# Nanobody edits against a trigger factor C-terminal domain-containing protein

The surface covered by the nanobody was mostly helical, mixing aromatic side chains with many acidic ones. It belonged to a trigger factor C-terminal domain-containing protein from a marine sediment metagenome, possibly a single domain of it. All structures and binding effects came from computation rather than experiment.

Target: MTLIVNGEKIEDSIIQQEAERLRPSYEQAFKDMDPKEREAQLLDWSRENVIERVLINQEAKKNDDPIPEAPRARPESSCESSAH

Starting nanobody: QVQLVESGGGLVQAGDSLRLSCAASGRTFSVRNMGWFRQAPGKERERVASIRLSSGSTDYADSVKGRFTISRDNAKRTLYLQMNTLKPEDTAVYYCAAIDQDINIYWGQGTQVTVSS

This is the structural model for those sequences.
Amino acid sequence: MTLIVNGEKIEDSIIQQEAERLRPSYEQAFKDMDPKEREAQLLDWSRENVIERVLINQEAKKNDDPIPEAPRARPESSCESSAH
Amino acid sequence: QVQLVESGGGLVQAGDSLRLSCAASGRTFSVRNMGWFRQAPGKERERVASIRLSSGSTDYADSVKGRFTISRDNAKRTLYLQMNTLKPEDTAVYYCAAIDQDINIYWGQGTQVTVSS
Repeated sequence: MTLIVNGEKIEDSIIQQEAERLRPSYEQAFKDMDPKEREAQLLDWSRENVIERVLINQEAKKNDDPIPEAPRARPESSCESSAH
Repeated sequence: QVQLVESGGGLVQAGDSLRLSCAASGRTFSVRNMGWFRQAPGKERERVASIRLSSGSTDYADSVKGRFTISRDNAKRTLYLQMNTLKPEDTAVYYCAAIDQDINIYWGQGTQVTVSS
């Protein structure tokens, strides 16, 4: 099944790679769960992780324009905060 | 890093009810699963109940099915354990646990529940 996140296709192999990364720790943590439910949950967990990672990467790419080199803690100029 | 703080433990009589609470803070957006565990003196820590946060699906140890209910309040990031029809064998320290996206497990400090006959 092909997963699409904001138009970006996610290959099943990426989901499976995530599942195998988690499997040692995951199966230890859920050793008492029914094996079928455990496997289904691992795949859901892996999809959730991959979707989140893709969304974060997409958000980071929205800053393709030049960005100030010295980020500051204080808010940006107030005269630009309400523009549409 | 996730911080967990349990409350609601105490001394009660057999047959009574108690409600445990667990307040979660920190990187809670990465948490995939939460649960309650308990440990009686001289015994291993055992899972009591868990909930998958994305689906709300719950799972219970056989010893507590029908008596205990796990639930959460999404707005307050609080996990609950409603414990009804308490028995002396439910006496233990109860721990809240959270499991993040990478299967790191975070524990609270625990709250004592003592059920006298």

Numbering runs sequentially along each chain. The binder's three variable loops, CDR1 to CDR3, converged around target W45. Each variant was compared with the parent sequence, the best design up to that point.

## R to N at position 32 and I to D at position 103

This pair of edits came out far behind in the prediction. In CDR1, R32 had lain against target W45 and E48, formed salt bridges with E48 and E52, and hydrogen-bonded to N49. In CDR3, I103 had nestled among target L22, S25, Y26 and W45. The variant could not be placed reliably. Losing the positive charge or putting an acid in a largely hydrophobic patch could each have been responsible.

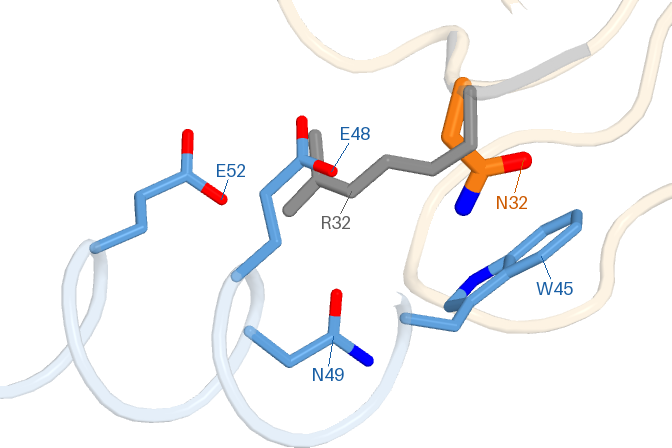
R to N at position 32 near target W45, E48, N49 and E52, overlaid on the parent pose, with the old side chain gray, the new one orange and target residues blue. Each close-up shows one of several predicted models, with close polar atoms joined by dashes; the discussion ignores those that don't recur across predictions.

## R to N at position 32 and Q to I at position 101

With these edits, the design fell far behind in the prediction. Binder N32 kept only the hydrogen bond to target N49. In CDR3, I101 leaned on N49 and retained a backbone hydrogen bond to it, but lost the one to W45. The pose shifted, and binder N33 and I99 left target F30. The missing salt bridges were a plausible cause, though neither edit was isolated.

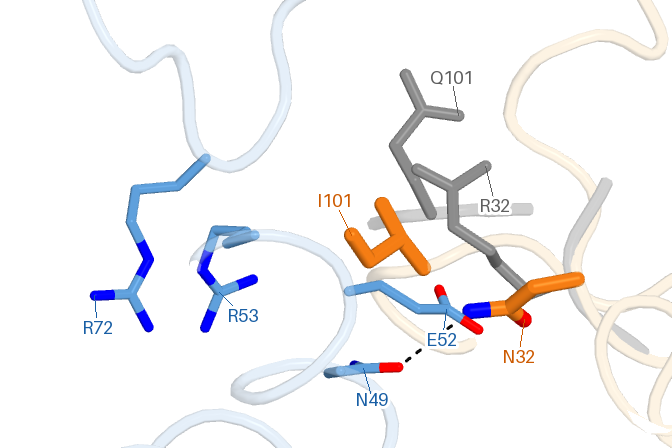
R to N at position 32 and Q to I at position 101 near target N49, E52, R53 and R72, with the parent overlaid on the new pose.

## D to F at position 102

The prediction put this CDR3 edit far behind. D102 had formed a salt bridge with target R21, while also lying near the like charge of E18. Phenylalanine left no dependable pose, suggesting that the bridge outweighed the repulsion or that the ring fitted poorly.

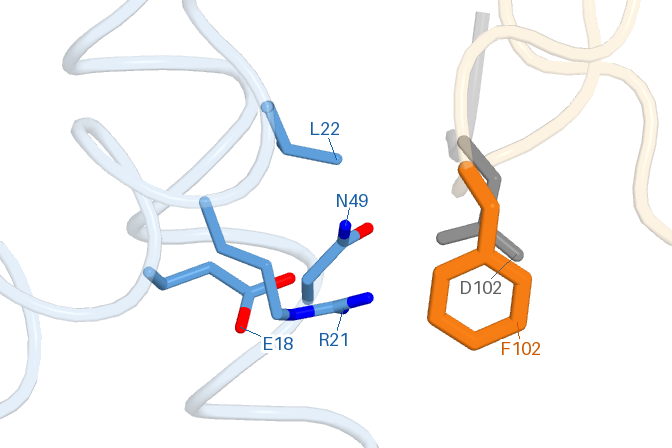
D to F at position 102 beside target E18, R21, L22 and N49.

## D to T at position 100

Threonine at this CDR3 position came out far behind in the prediction. Both side chains only grazed target W45, and framework R47 of the binder even gained a salt bridge with target D32. The contacts did not explain the loss.

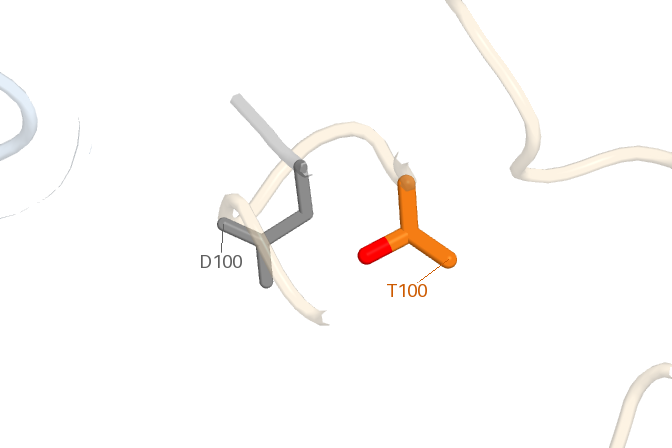
D to T at position 100, with no target residue near enough to draw.

## Q to P at position 101

Proline came out ahead in the prediction, and the variant became the parent sequence. The backbone hydrogen bonds to target W45 and N49 persisted, while binder N33 lost contact with target F30. With no contact gained, one possible explanation was that a more compact side chain suited a position that bound through its backbone.

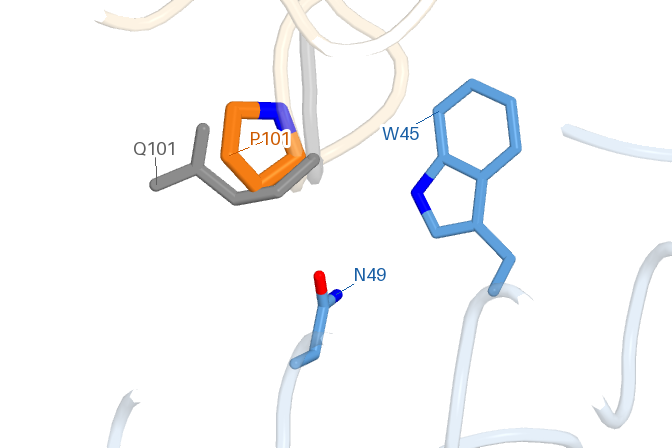
Q to P at position 101 beside target W45 and N49.

## D to R at position 100

Reversing this charge left the design far behind in the prediction. D100 had only brushed target W45, yet the arginine variant had no reliable pose. Together with the threonine result, this suggested an indirect role for the aspartate, perhaps in shaping CDR3.

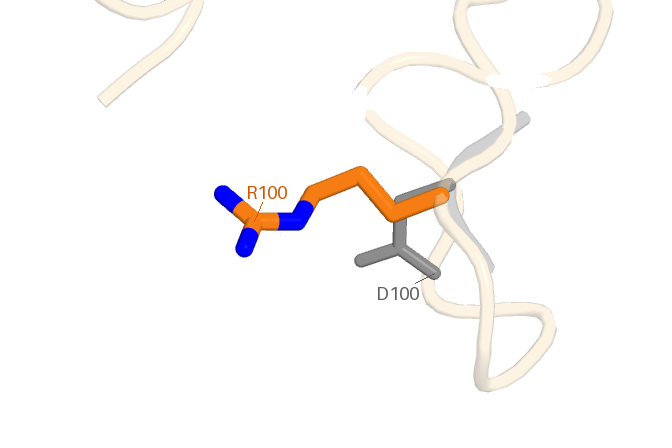
D to R at position 100, with no target residue within drawing range.

## N to S at position 33 and S to T at position 55

Together these edits came out ahead in the prediction, and both entered the parent sequence. In CDR1, S33 rested on target W45 as the asparagine had. In CDR2, neither residue at position 55 touched the target consistently. The contacts offered no explanation, and neither edit could be credited alone.

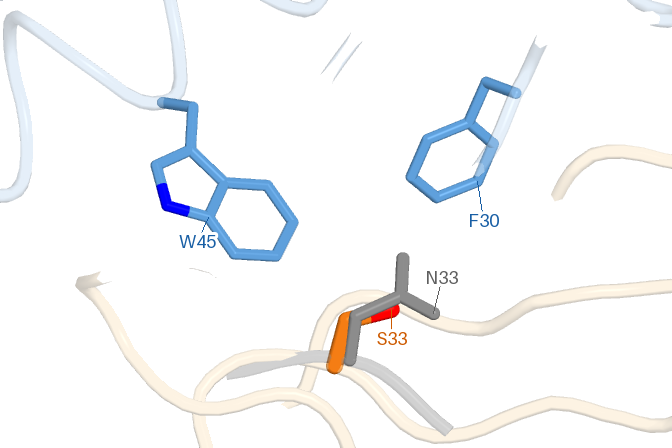
N to S at position 33 beside target F30 and W45.

## S to V at position 54

This CDR2 variant was about level with the parent sequence in the prediction and was not kept. Valine replaced a hydrogen bond to target E48 with nonpolar contact against the same residue, and binder R52 lost its hydrogen bond to the backbone of target D44. The new packing may have offset those losses.

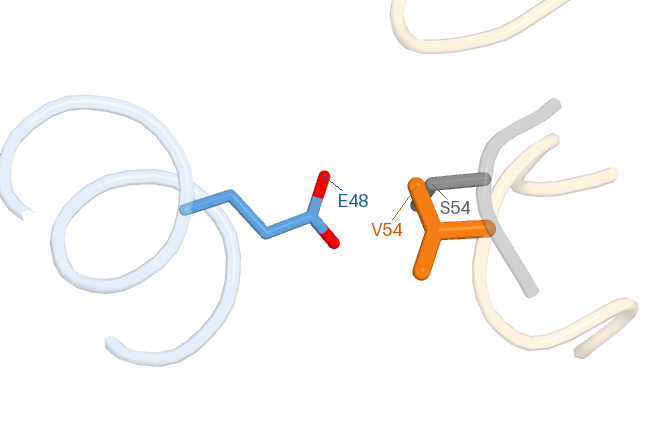
S to V at position 54 beside target E48.

## R to G at position 32 and D to E at position 100

The combination finished far behind in the prediction. Glycine removed the side chain that had reached target W45, E48, N49 and E52, and glutamate lengthened an acid that had scarcely met W45. No trustworthy pose emerged, so the variant could not show whether glutamate alone was tolerated.

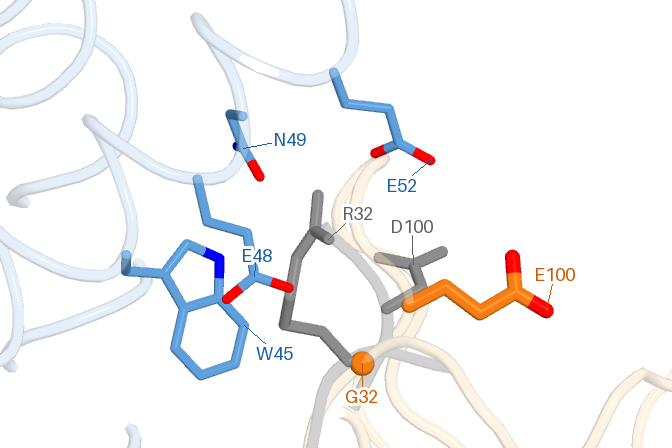
R to G at position 32 and D to E at position 100, overlaid on the parent pose near target W45, E48, N49 and E52.

## R to Y at position 52

The prediction placed tyrosine ahead, and this CDR2 edit joined the parent sequence. R52 had formed salt bridges with target D44 and E48, hydrogen-bonded to the D44 backbone and touched W45. Y52 instead lay across Q41, D44 and W45, hydrogen-bonding to D44 and the W45 backbone. Binder S54 gained a hydrogen bond to target D44, while binder R32 lost its salt bridge with E48. A broad ring with a polar tip apparently suited this stretch of helix better than a positive charge.

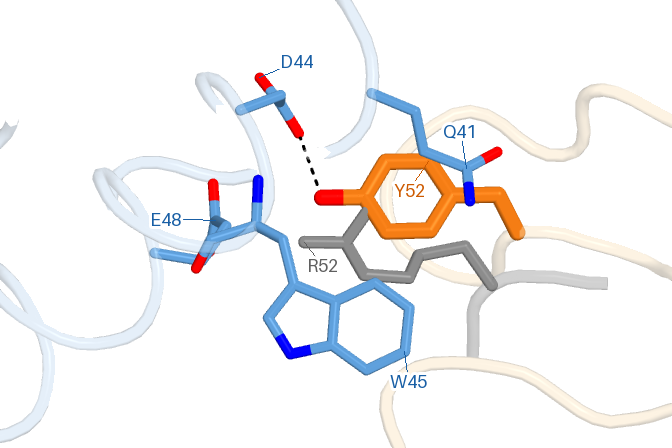
R to Y at position 52 beside target Q41, D44, W45 and E48.

## S to H at position 50

Histidine in CDR2 came out roughly even in the prediction and was not retained. Where serine had only skimmed target F30, it pressed against F30, M33 and Q41 and hydrogen-bonded to Q41. Binder Y52 gained a hydrogen bond to target E48, but both Y52 and S54 lost theirs to D44. The gains and losses seemed to cancel.

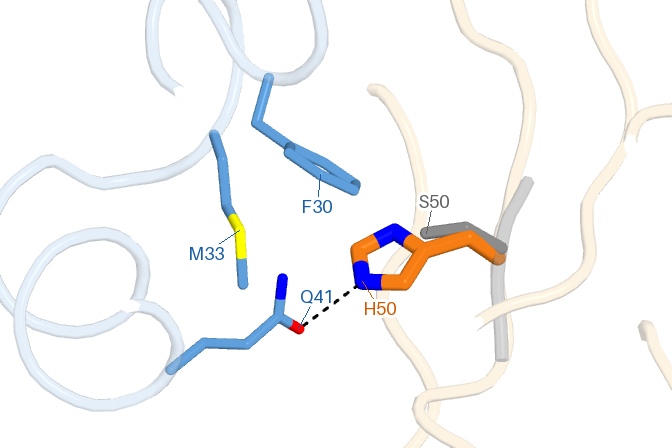
S to H at position 50 beside target F30, M33 and Q41.

## Y to D at position 52

Aspartate here came out far behind in the prediction. It made no lasting contact, giving up the ring's hold on target Q41, D44 and W45. Binder S30 and R32 also lost their bonds to target E52, and S54 its bond to D44. New contacts from binder R32 and R47 did not compensate. Unlike arginine or tyrosine, aspartate was probably too short to reach the helix and repelled by its acids.

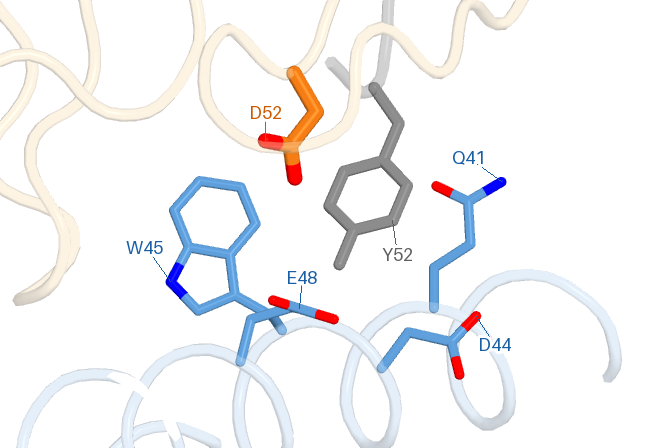
Y to D at position 52 beside target Q41, D44, W45 and E48.

## R to L at position 32 and I to S at position 103

In the prediction, these edits set the design far behind. Leucine could not reproduce the salt bridge from R32 to target E52 or its hydrogen bond to N49. Serine offered little to the patch of target L22, S25, Y26 and W45 that I103 had covered. The pose was uncertain, and the two effects could not be separated.

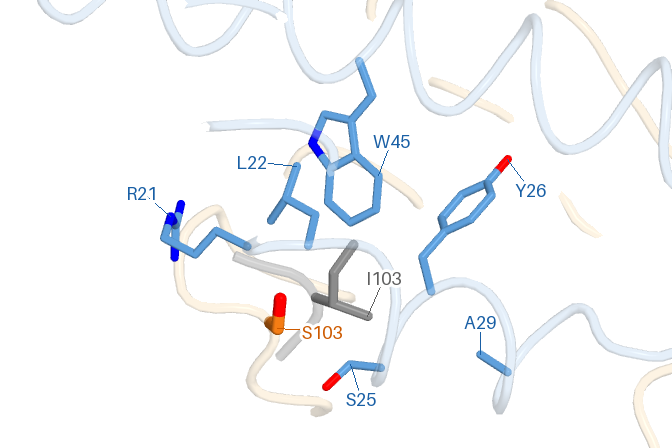
I to S at position 103 beside target R21, L22, S25, Y26, A29 and W45.

## S to I at position 30

This CDR1 edit left the design neither clearly ahead nor behind in the prediction, and the parent sequence stood. A hydrogen bond to target E52 gave way to packing against it, suggesting that the bond was dispensable.

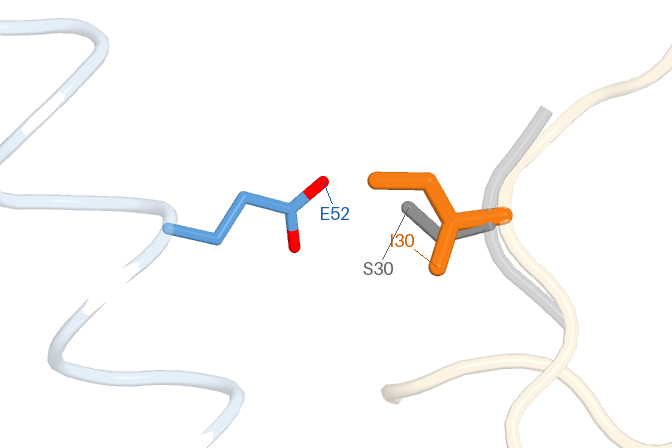
S to I at position 30 beside target E52.

## P to V at position 101

Valine kept pace with proline in the prediction and was not adopted. The backbone hydrogen bonds to target W45 and N49 survived, although binder S30 lost its bond to target E52. The proline ring was apparently not essential, as another compact side chain served about as well.

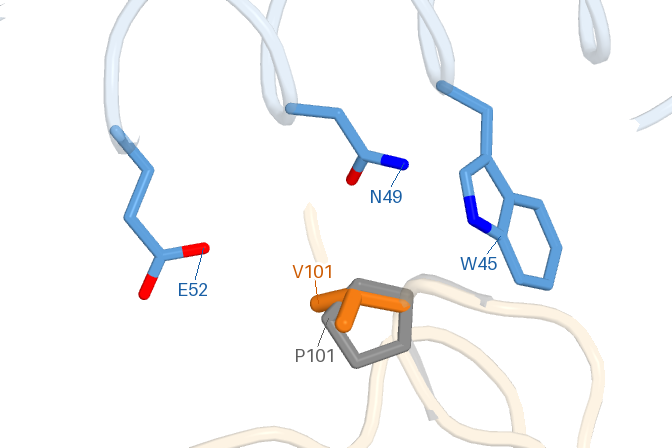
P to V at position 101 beside target W45, N49 and E52.

## S to T at position 30

The prediction showed a near tie for threonine, leaving the parent sequence unchanged. Its hydroxyl preserved the hydrogen bond to target E52, and the extra methyl group brought no evident benefit.

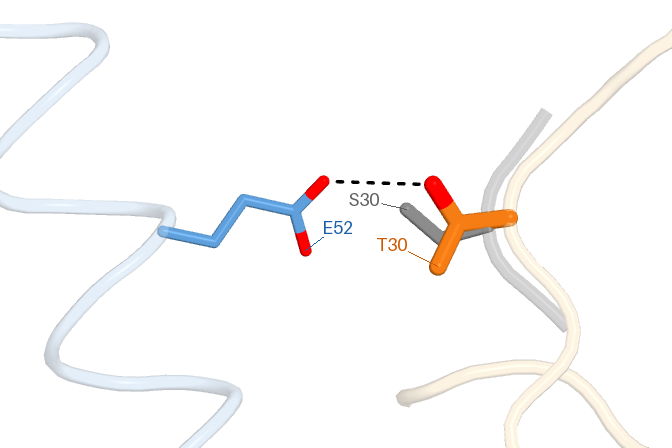
S to T at position 30 beside target E52.

## The final design

The best design carried N to S at position 33, R to Y at position 52, S to T at position 55 and Q to P at position 101. It came out far ahead of the starting nanobody in the prediction, with a confidently modelled interface.

Final sequence: QVQLVESGGGLVQAGDSLRLSCAASGRTFSVRSMGWFRQAPGKERERVASIYLSTGSTDYADSVKGRFTISRDNAKRTLYLQMNTLKPEDTAVYYCAAIDPDINIYWGQGTQVTVSS

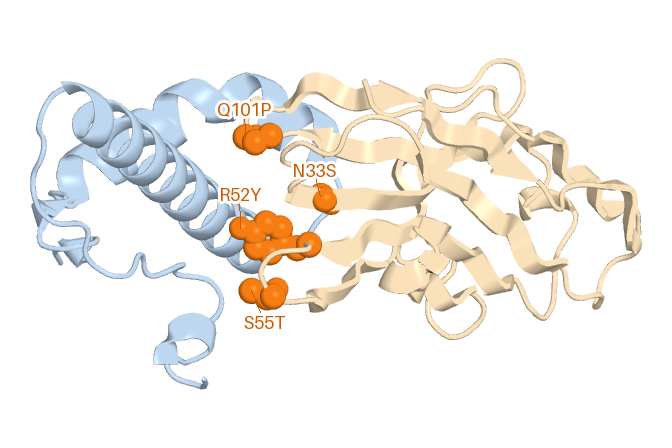
The whole final complex, with the target pale blue, the binder pale orange and side chains differing from the start as orange spheres.

## What the target wanted from a binder

The predictions favored a binder that surrounded target W45 and answered the charges on either side. In CDR3, this meant hydrophobic I99 against target F30 and W45, I103 in the patch around L22 and Y26, and acidic D102 opposite R21. A compact proline or valine suited position 101, whose backbone bonded to target W45 and N49. In CDR1, R32 supplied a long, positive side chain reaching target N49 and E52. In CDR2, tyrosine at position 52 did best, combining packing with hydrogen bonds around target D44 and W45.

The predictions disfavored aspartate at binder position 52, phenylalanine at 102, and threonine or arginine in place of D100, despite its minimal contact. Every variant replacing R32 or I103 also fell far behind, although each carried a second edit. Binder positions 30, 50 and 54 tolerated the alternatives tried, without predicted gain.